Minibinder design against a Chloroflexota DUF309 protein

The target is a DUF309 domain-containing protein from a Chloroflexota bacterium, possibly a single domain of it. Its site is mostly helical, with aromatic and charged side chains bordered by a loop. The binder is a three-helix, 65-residue miniprotein. All structures and effects on binding described here are computed rather than measured.

Target: MSAPDDVDPGEDSAVAVGDHADRGDFSGTSKRRQGPYSAARCGESPPTELLEGIHQFNAGEFFDQHETLETLWRATEDDVRYLYQGILLVGVGFYHLGRGNYHGAQAKLAAGIEMLGWFAPTCQSVDVADLIARANRCLADVRELGPERLGEFDGSIIPRVRLLNAE

Starting binder, the first working design: MTEEERKAYIEGLKEIAKVIKRVKEDAAGNKLTEAQKRAIRRAFFENGIGTPEEKEDVIEEVDRQ

Co-folded model of the target and the binder:
């Protein structure tokens, strides 16, 4: 059997990924339904998986929080799923910020912050307004530094996701 | 987007494509396992590319092949 060797795997693979990318815009538009997103379920108690994802986020375990919250997102049909996606995107942004990936950092932070806006100020006990404010400060600093100076970013200001007590 | 950012994005796409190719070869026409799907999601995560919706669309396409 003469399978194509890997002499040109990059070209064939790049074309195949390009086709997948063209079905979803990775940098300008998304297949995600555009808002408005309903906040109707924000008064409910946080699901266990949300609490687990937040714990992982706050421990700096950004891949784990991504997996936990994305799984919850897949299992949730209500618009509140976009709260989970907003948090996970902010976490992915901080992962890439720590790796010096400017594009990943700023794009994921910006997308997550925008999505979280629908669920401010509080949703399922998450202090969404605080997360937006602190993540926006980080994003502003990332953009001010730019790709060449990203290593100067002060990582100590990376926020934790705060939970509020039920009243 | 700067030229450096564009180059990094293209390299990220190439890395994702390598993982997808390897997963498809390992699956040998069978449905993808959860571990194989996780490997594709990790490739997108590690390269900072794709939304959750976009990643699921890619996984569904690969799983159909």
């Amino acid at each position: 059997m003469s399978a194509p060797d890997d002499v040109d795997p990059g070209e064939d693979s790049a074309v195949a990924v390009g086709d997948h990318a063209d079905r979803g815009d990775f940098s300008g538009t998304s297949k995600r339904r555009q808002g408005p997103y309903s906040a109707a379920r924000c008064g409910e108690s946080p699901p266990t998986e949300l609490l687990e994802g937040i714990h992982q986020f706050n421990a700096g375990e950004f891949f784990d929080q991504h997996e936990t919250l994305e799984t919850l997102w897949r299992a949730t049909e209500d618009d509140v799923r976009y709260l989970y996606q907003g948090i996970l995107l902010v976490g992915v942004g901080f992962y890439h910020l720590g790796r010096g990936n400017y594009h990943g950092a700023q794009a994921k932070l910006a997308a997550g912050i925008e999505m979280l806006g629908w669920f401010a100020p509080t949703c399922q006990s998450v202090d969404v307004a605080d997360l937006i404010a602190r993540a926006n400060r980080c994003l502003a600093d990332v953009r001010e530094l730019g790709p060449e100076r990203l290593g100067e970013f002060d990582g100590s200001i990376i926020p934790r996701v705060r939970l509020l007590n039920a009243e | 987007m700067t030229e450096e950012e564009r180059k990094a994005y293209i390299e990220g796409l190439k890395e994702i494509a390598k993982v997808i190719k390897r997963v498809k070869e390992d699956a040998a026409g069978n449905k993808l396992t959860e571990a194989q799907k996780r490997a594709i999601r990790r490739a997108f995560f590690e390269n900072g590319i794709g939304t959750p919706e976009e990643k699921e669309d890619v996984i569904e396409e690969v799983d159909r092949q």

Candidate 1. M1Q+P52K replaces Met1, which grazes target His103, and helix 3's Pro52, which rests against target Glu70, Trp73 and Gln85. The change is predicted to hurt binding. The binder docks differently, with Gln1 making no lasting contact and Lys52 lying against target Arg74. Lysine may be too long for proline's niche, though the two replacements cannot be separated.

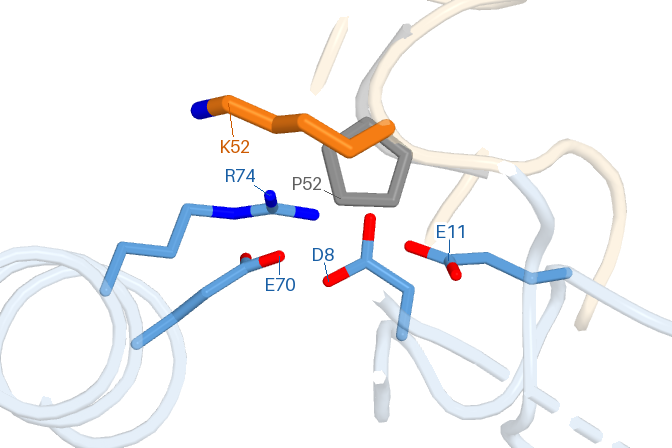
P52K near target Glu70 and Arg74, with the old binder overlaid on the new pose (old side chain gray, new orange, target residues blue). Only one of the repeated predictions is pictured each time, with dashes for its possible hydrogen bonds; some don't hold up in repeat predictions, and the text doesn't count them.

Candidate 2. F45W replaces a helix 2 phenylalanine nestled among target Phe62, Phe63, His66, Val92 and Tyr95, its backbone hydrogen-bonded to target His96. It appears highly detrimental to predicted binding. No reliable pose emerges, suggesting that this pocket cannot take the larger ring.

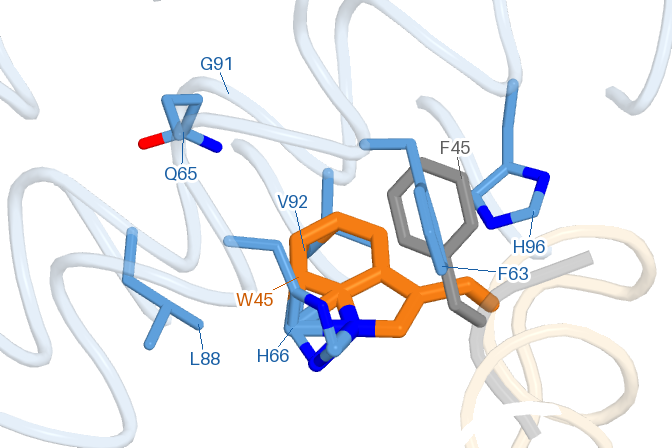
F45W with target Phe63, His66, Val92 and His96.

Candidate 3. G50Q replaces a loop glycine whose backbone hydrogen-bonds to target Lys108. The model indicates essentially unaltered binding. Gln50 only brushes target Asp25 and Lys108, and the shifted pose trades some contacts for others, including a new salt bridge from binder Arg41 to target Glu67. These changes may cancel out, and Gly50 stays.

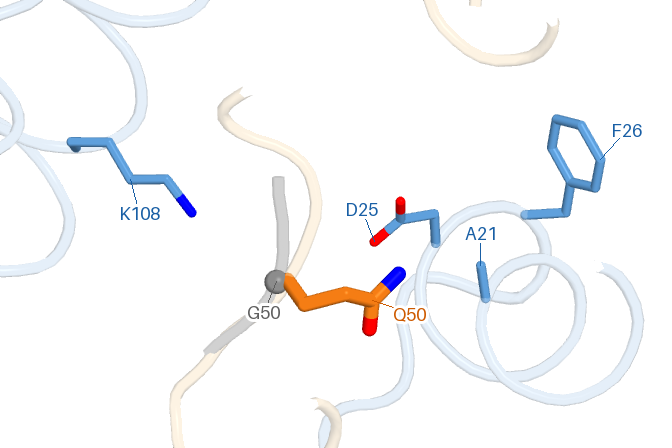
G50Q with target Asp25, Phe26 and Lys108.

Candidate 4. E54D shortens a helix 3 acid that leans on target Phe26. In silico, affinity improves, and this becomes the working design. Asp54 still meets Phe26. Binder Glu56 gains contact with target Trp73, while binder Arg38 loses its salt bridge to target Glu67. The contacts offer no clear explanation for the gain.

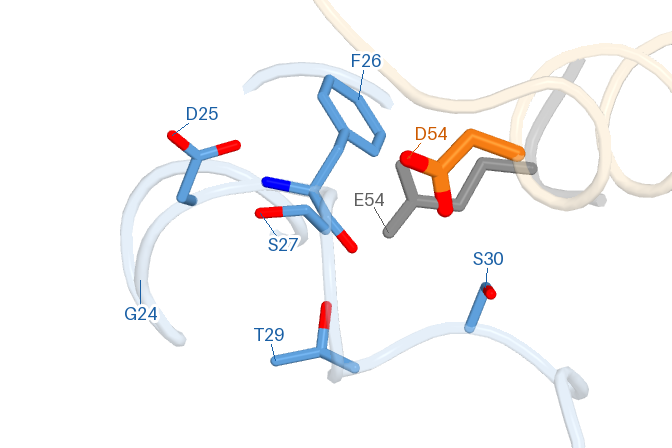
E54D with target Phe26, Thr29 and Ser30.

Candidate 5. E53T replaces a helix 3 glutamate that lies against target Arg32 and Trp73 and hydrogen-bonds to target Gln85. Predicted engagement of the target wanes. The pose shifts and Thr53 holds no consistent contact, probably because it is too short to reach these partners.

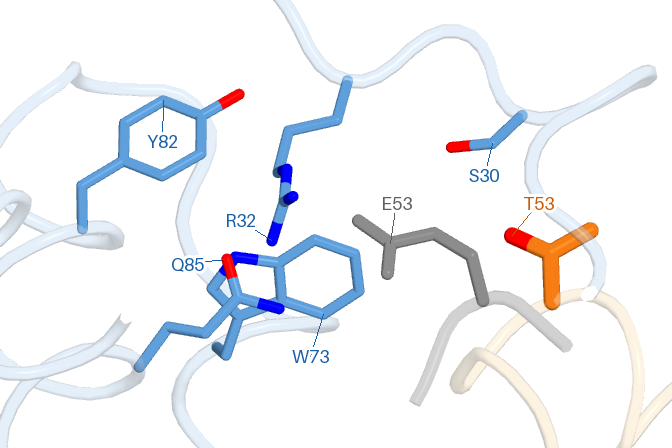
E53T with target Arg32, Trp73 and Gln85.

Candidate 6. Y9H replaces a helix 1 tyrosine touching target Ala21 and His103. The change is expected to hurt binding. His9 keeps only a glancing contact with Ala21, so the smaller ring likely covers this surface less well.

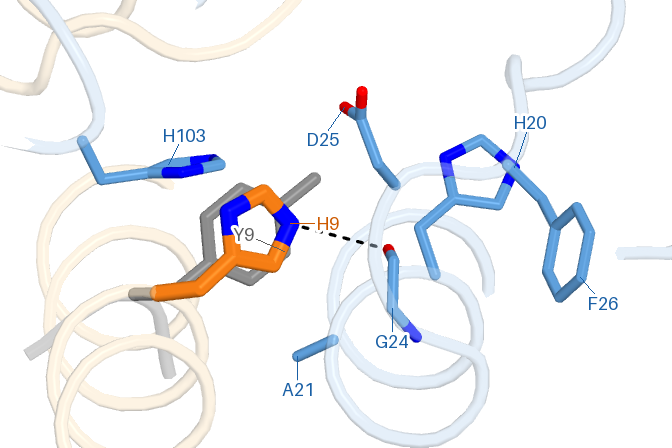
Y9H with target Ala21, Gly24 and His103.

Candidate 7. E56M replaces a helix 3 glutamate that sits against target Trp73 and Arg74 and forms a salt bridge with the latter. It appears inconsequential for modelled binding and is not kept. Met56 touches both residues without the charge pairing, while a shift lets binder Arg38 pair with target Asp64 and Glu67. Either the lost bridge matters little or the new ones compensate.

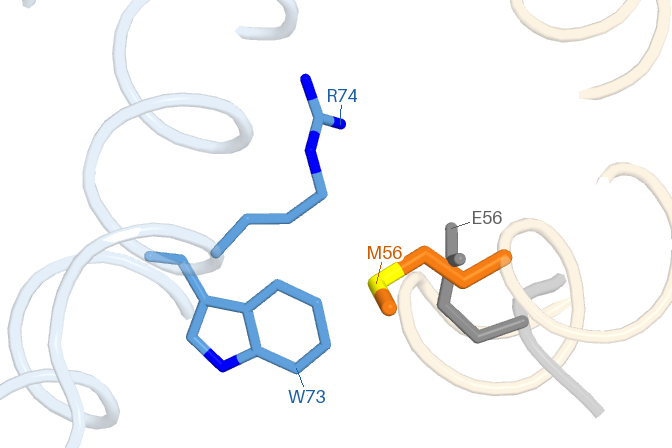
E56M with target Trp73 and Arg74.

Candidate 8. P52S replaces the proline resting against target Glu70, Trp73 and Gln85. The model indicates improved binding, and the working design takes the serine. Ser52 stays against Glu70 and Trp73 and adds hydrogen bonds to Glu70 and Gln85, while binder Glu53 gains a salt bridge to target Arg32. A small hydroxyl side chain seems to fit the niche while satisfying polar groups that proline cannot.

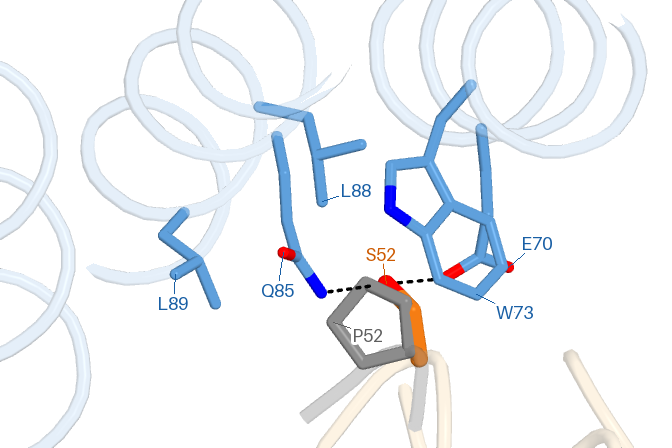
P52S with target Glu70, Trp73 and Gln85.

Candidate 9. A39E+D54E replaces helix 2's Ala39, which has no stable target contact, and returns Asp54, beside target Phe26, to glutamate. Computed affinity improves over the working design, and both replacements carry forward. Glu39 stays clear of the target and Glu54 still touches Phe26. The pose shifts, bringing binder Arg6, Tyr9 and Arg41 against target Met1, Gly24 and Glu67, respectively. Neither replacement can be credited alone, and candidate 4's preference for aspartate may depend on its surroundings.

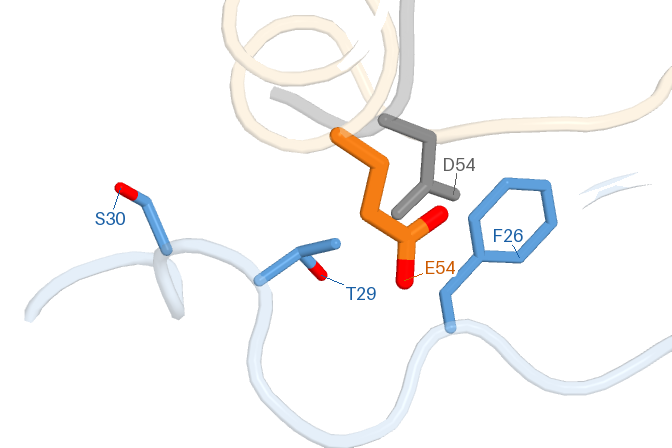
D54E with target Phe26, Thr29 and Ser30.

Candidate 10. K7Q replaces a helix 1 lysine with no persistent target contact. Modelled engagement remains about the same, and Lys7 stays. Gln7 is likewise out of contact, as expected for a position outside the interface. The contacts of binder Arg6 with target Met1 and binder Tyr9 with target Gly24 disappear at little apparent cost.

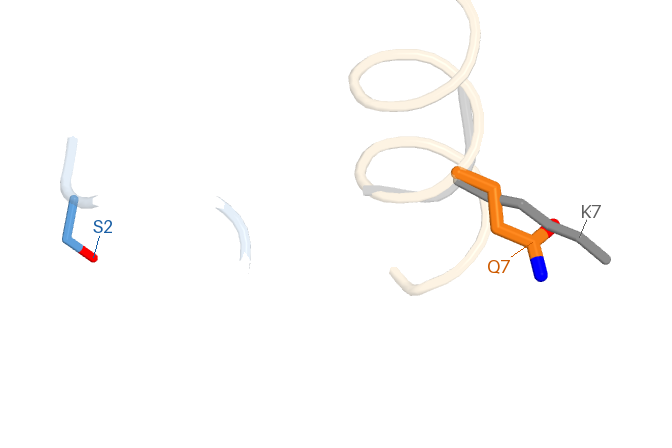
K7Q with target Ser2.

Candidate 11. D57N+V58A alters helix 3, where Asp57 touches target Thr29 and hydrogen-bonds to the side chain and backbone of target Ser30, and Val58 meets target Val17 and Phe26. The change is predicted to hurt binding. In a shifted pose, Asn57 keeps only the bond to the Ser30 side chain and Ala58 just skims Val17. Lost hydrogen bonding, lost nonpolar contact or both could be responsible.

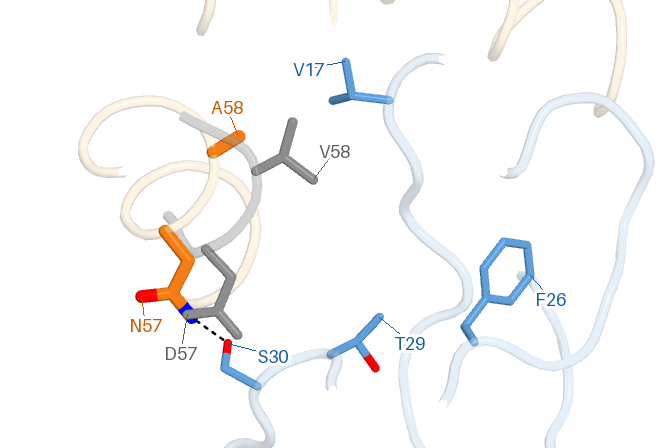
D57N+V58A with target Val17, Phe26, Thr29 and Ser30.

Candidate 12. E53D shortens the glutamate that now touches target Ser30, Arg32 and Trp73, pairing with Arg32 and hydrogen-bonding to target Gln85. It appears detrimental to predicted binding. The pose shifts and Asp53 retains only Trp73. Together with E53T, this suggests that the position needs glutamate's reach, since its charge alone does not suffice.

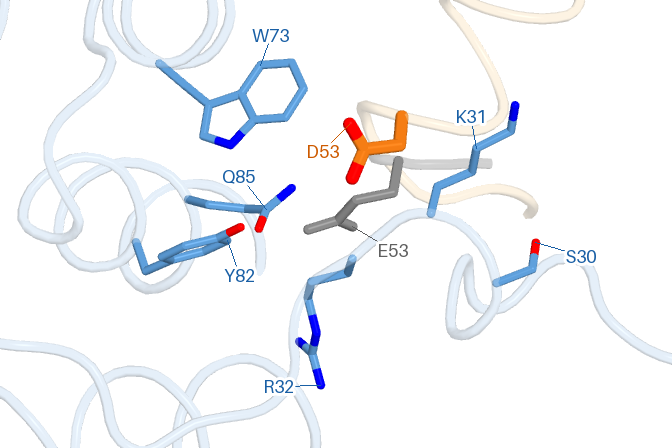
E53D with target Arg32, Trp73 and Gln85.

Candidate 13. F45Y adds a hydroxyl to the ring enclosed by target Phe62, Phe63, His66, Val92 and Tyr95. The model indicates severely impaired binding. Tyr45 keeps these neighbors and even hydrogen-bonds to the backbone of Phe62 and Phe63, but the pose shifts. As with tryptophan, the pocket seems to lack room for anything larger than phenylalanine, and burying a polar group may add to the cost.

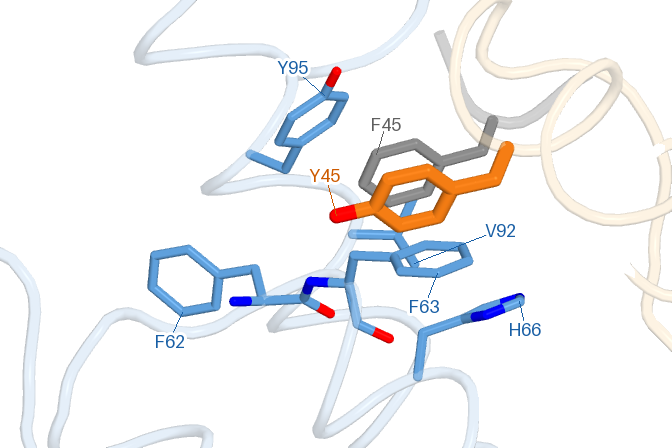
F45Y with target Phe62, Phe63, His66, Val92 and Tyr95.

Candidate 14. S52D+E53D replaces Ser52, hydrogen-bonded to target Glu70 and Gln85, and Glu53, which reaches target Ser30, Arg32, Trp73 and Gln85. In silico, affinity declines sharply. Asp52 bonds to Gln85 but puts a negative charge beside Glu70, while Asp53 keeps Trp73 and the Arg32 salt bridge but loses Ser30 and Gln85. The drop exceeds that for E53D alone, which points to repulsion at position 52 as an added penalty.

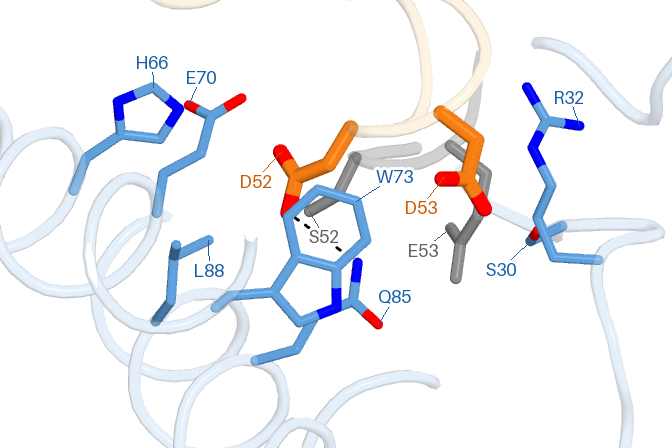
S52D+E53D with target Arg32, Glu70, Trp73 and Gln85.

Candidate 15. F44V replaces a helix 2 phenylalanine lying against target Phe26. Predicted engagement falls steeply. Val44 makes no lasting target contact, and binder Leu13 also loses Phe26 as the pose shifts. The large ring probably holds together a nonpolar cluster around this target loop residue.

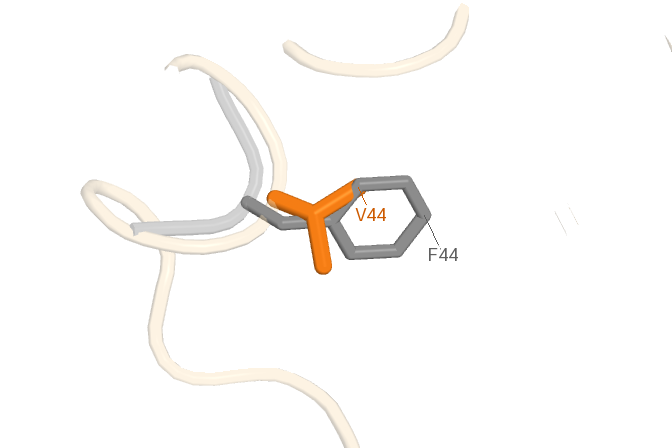
F44V with the old binder overlaid on the new pose and no target residue near enough to draw.

Candidate 16. E5D+K55T replaces helix 1's Glu5, which touches target His103, and helix 3's Lys55, which hydrogen-bonds to target His66 and forms a salt bridge with target Glu70. The change is expected to hurt binding greatly. The pose shifts, with Asp5 keeping His103 and adding a hydrogen bond to it, while Thr55 loses both partners. Removing the lysine is the likelier cause, though neither replacement is tested alone.

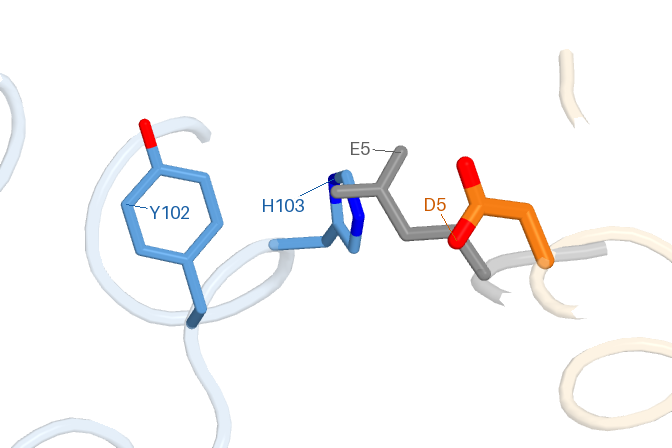
E5D with target Tyr102 and His103.

The best design overall is candidate 9, which differs from the start by A39E+P52S. It is predicted to bind far better than the starting binder, with a confidently modelled interface.

Final binder: MTEEERKAYIEGLKEIAKVIKRVKEDAAGNKLTEAQKREIRRAFFENGIGTSEEKEDVIEEVDRQ

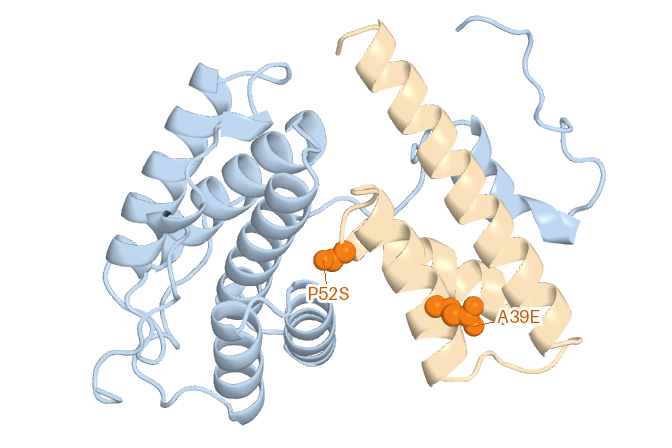
The final complex, with the target pale blue, the binder pale orange and side chains that differ from the start as orange spheres.

The predictions favor an interface built on two binder phenylalanines. Phe45 fills the pocket lined by target Phe62, Phe63, His66, Val92 and Tyr95, and Phe44 meets target Phe26. Tyrosine also fares better than histidine at binder position 9.

On helix 3, they favor a small, neutral hydrogen-bonding residue at 52, facing target Glu70 and Gln85, and a full-length glutamate at 53 to reach target Arg32 and Gln85. Paired replacements suggest, less firmly, keeping binder Lys55 for target His66 and Glu70, Asp57 for target Ser30, and Val58 for target Val17 and Phe26. Binder positions 7, 50 and 56 tolerate the replacements tried, and position 54 accepts either acid.

The predictions argue against enlarging the ring at binder position 45, shrinking the side chain at 44 or 53, and placing an acid at 52 beside target Glu70.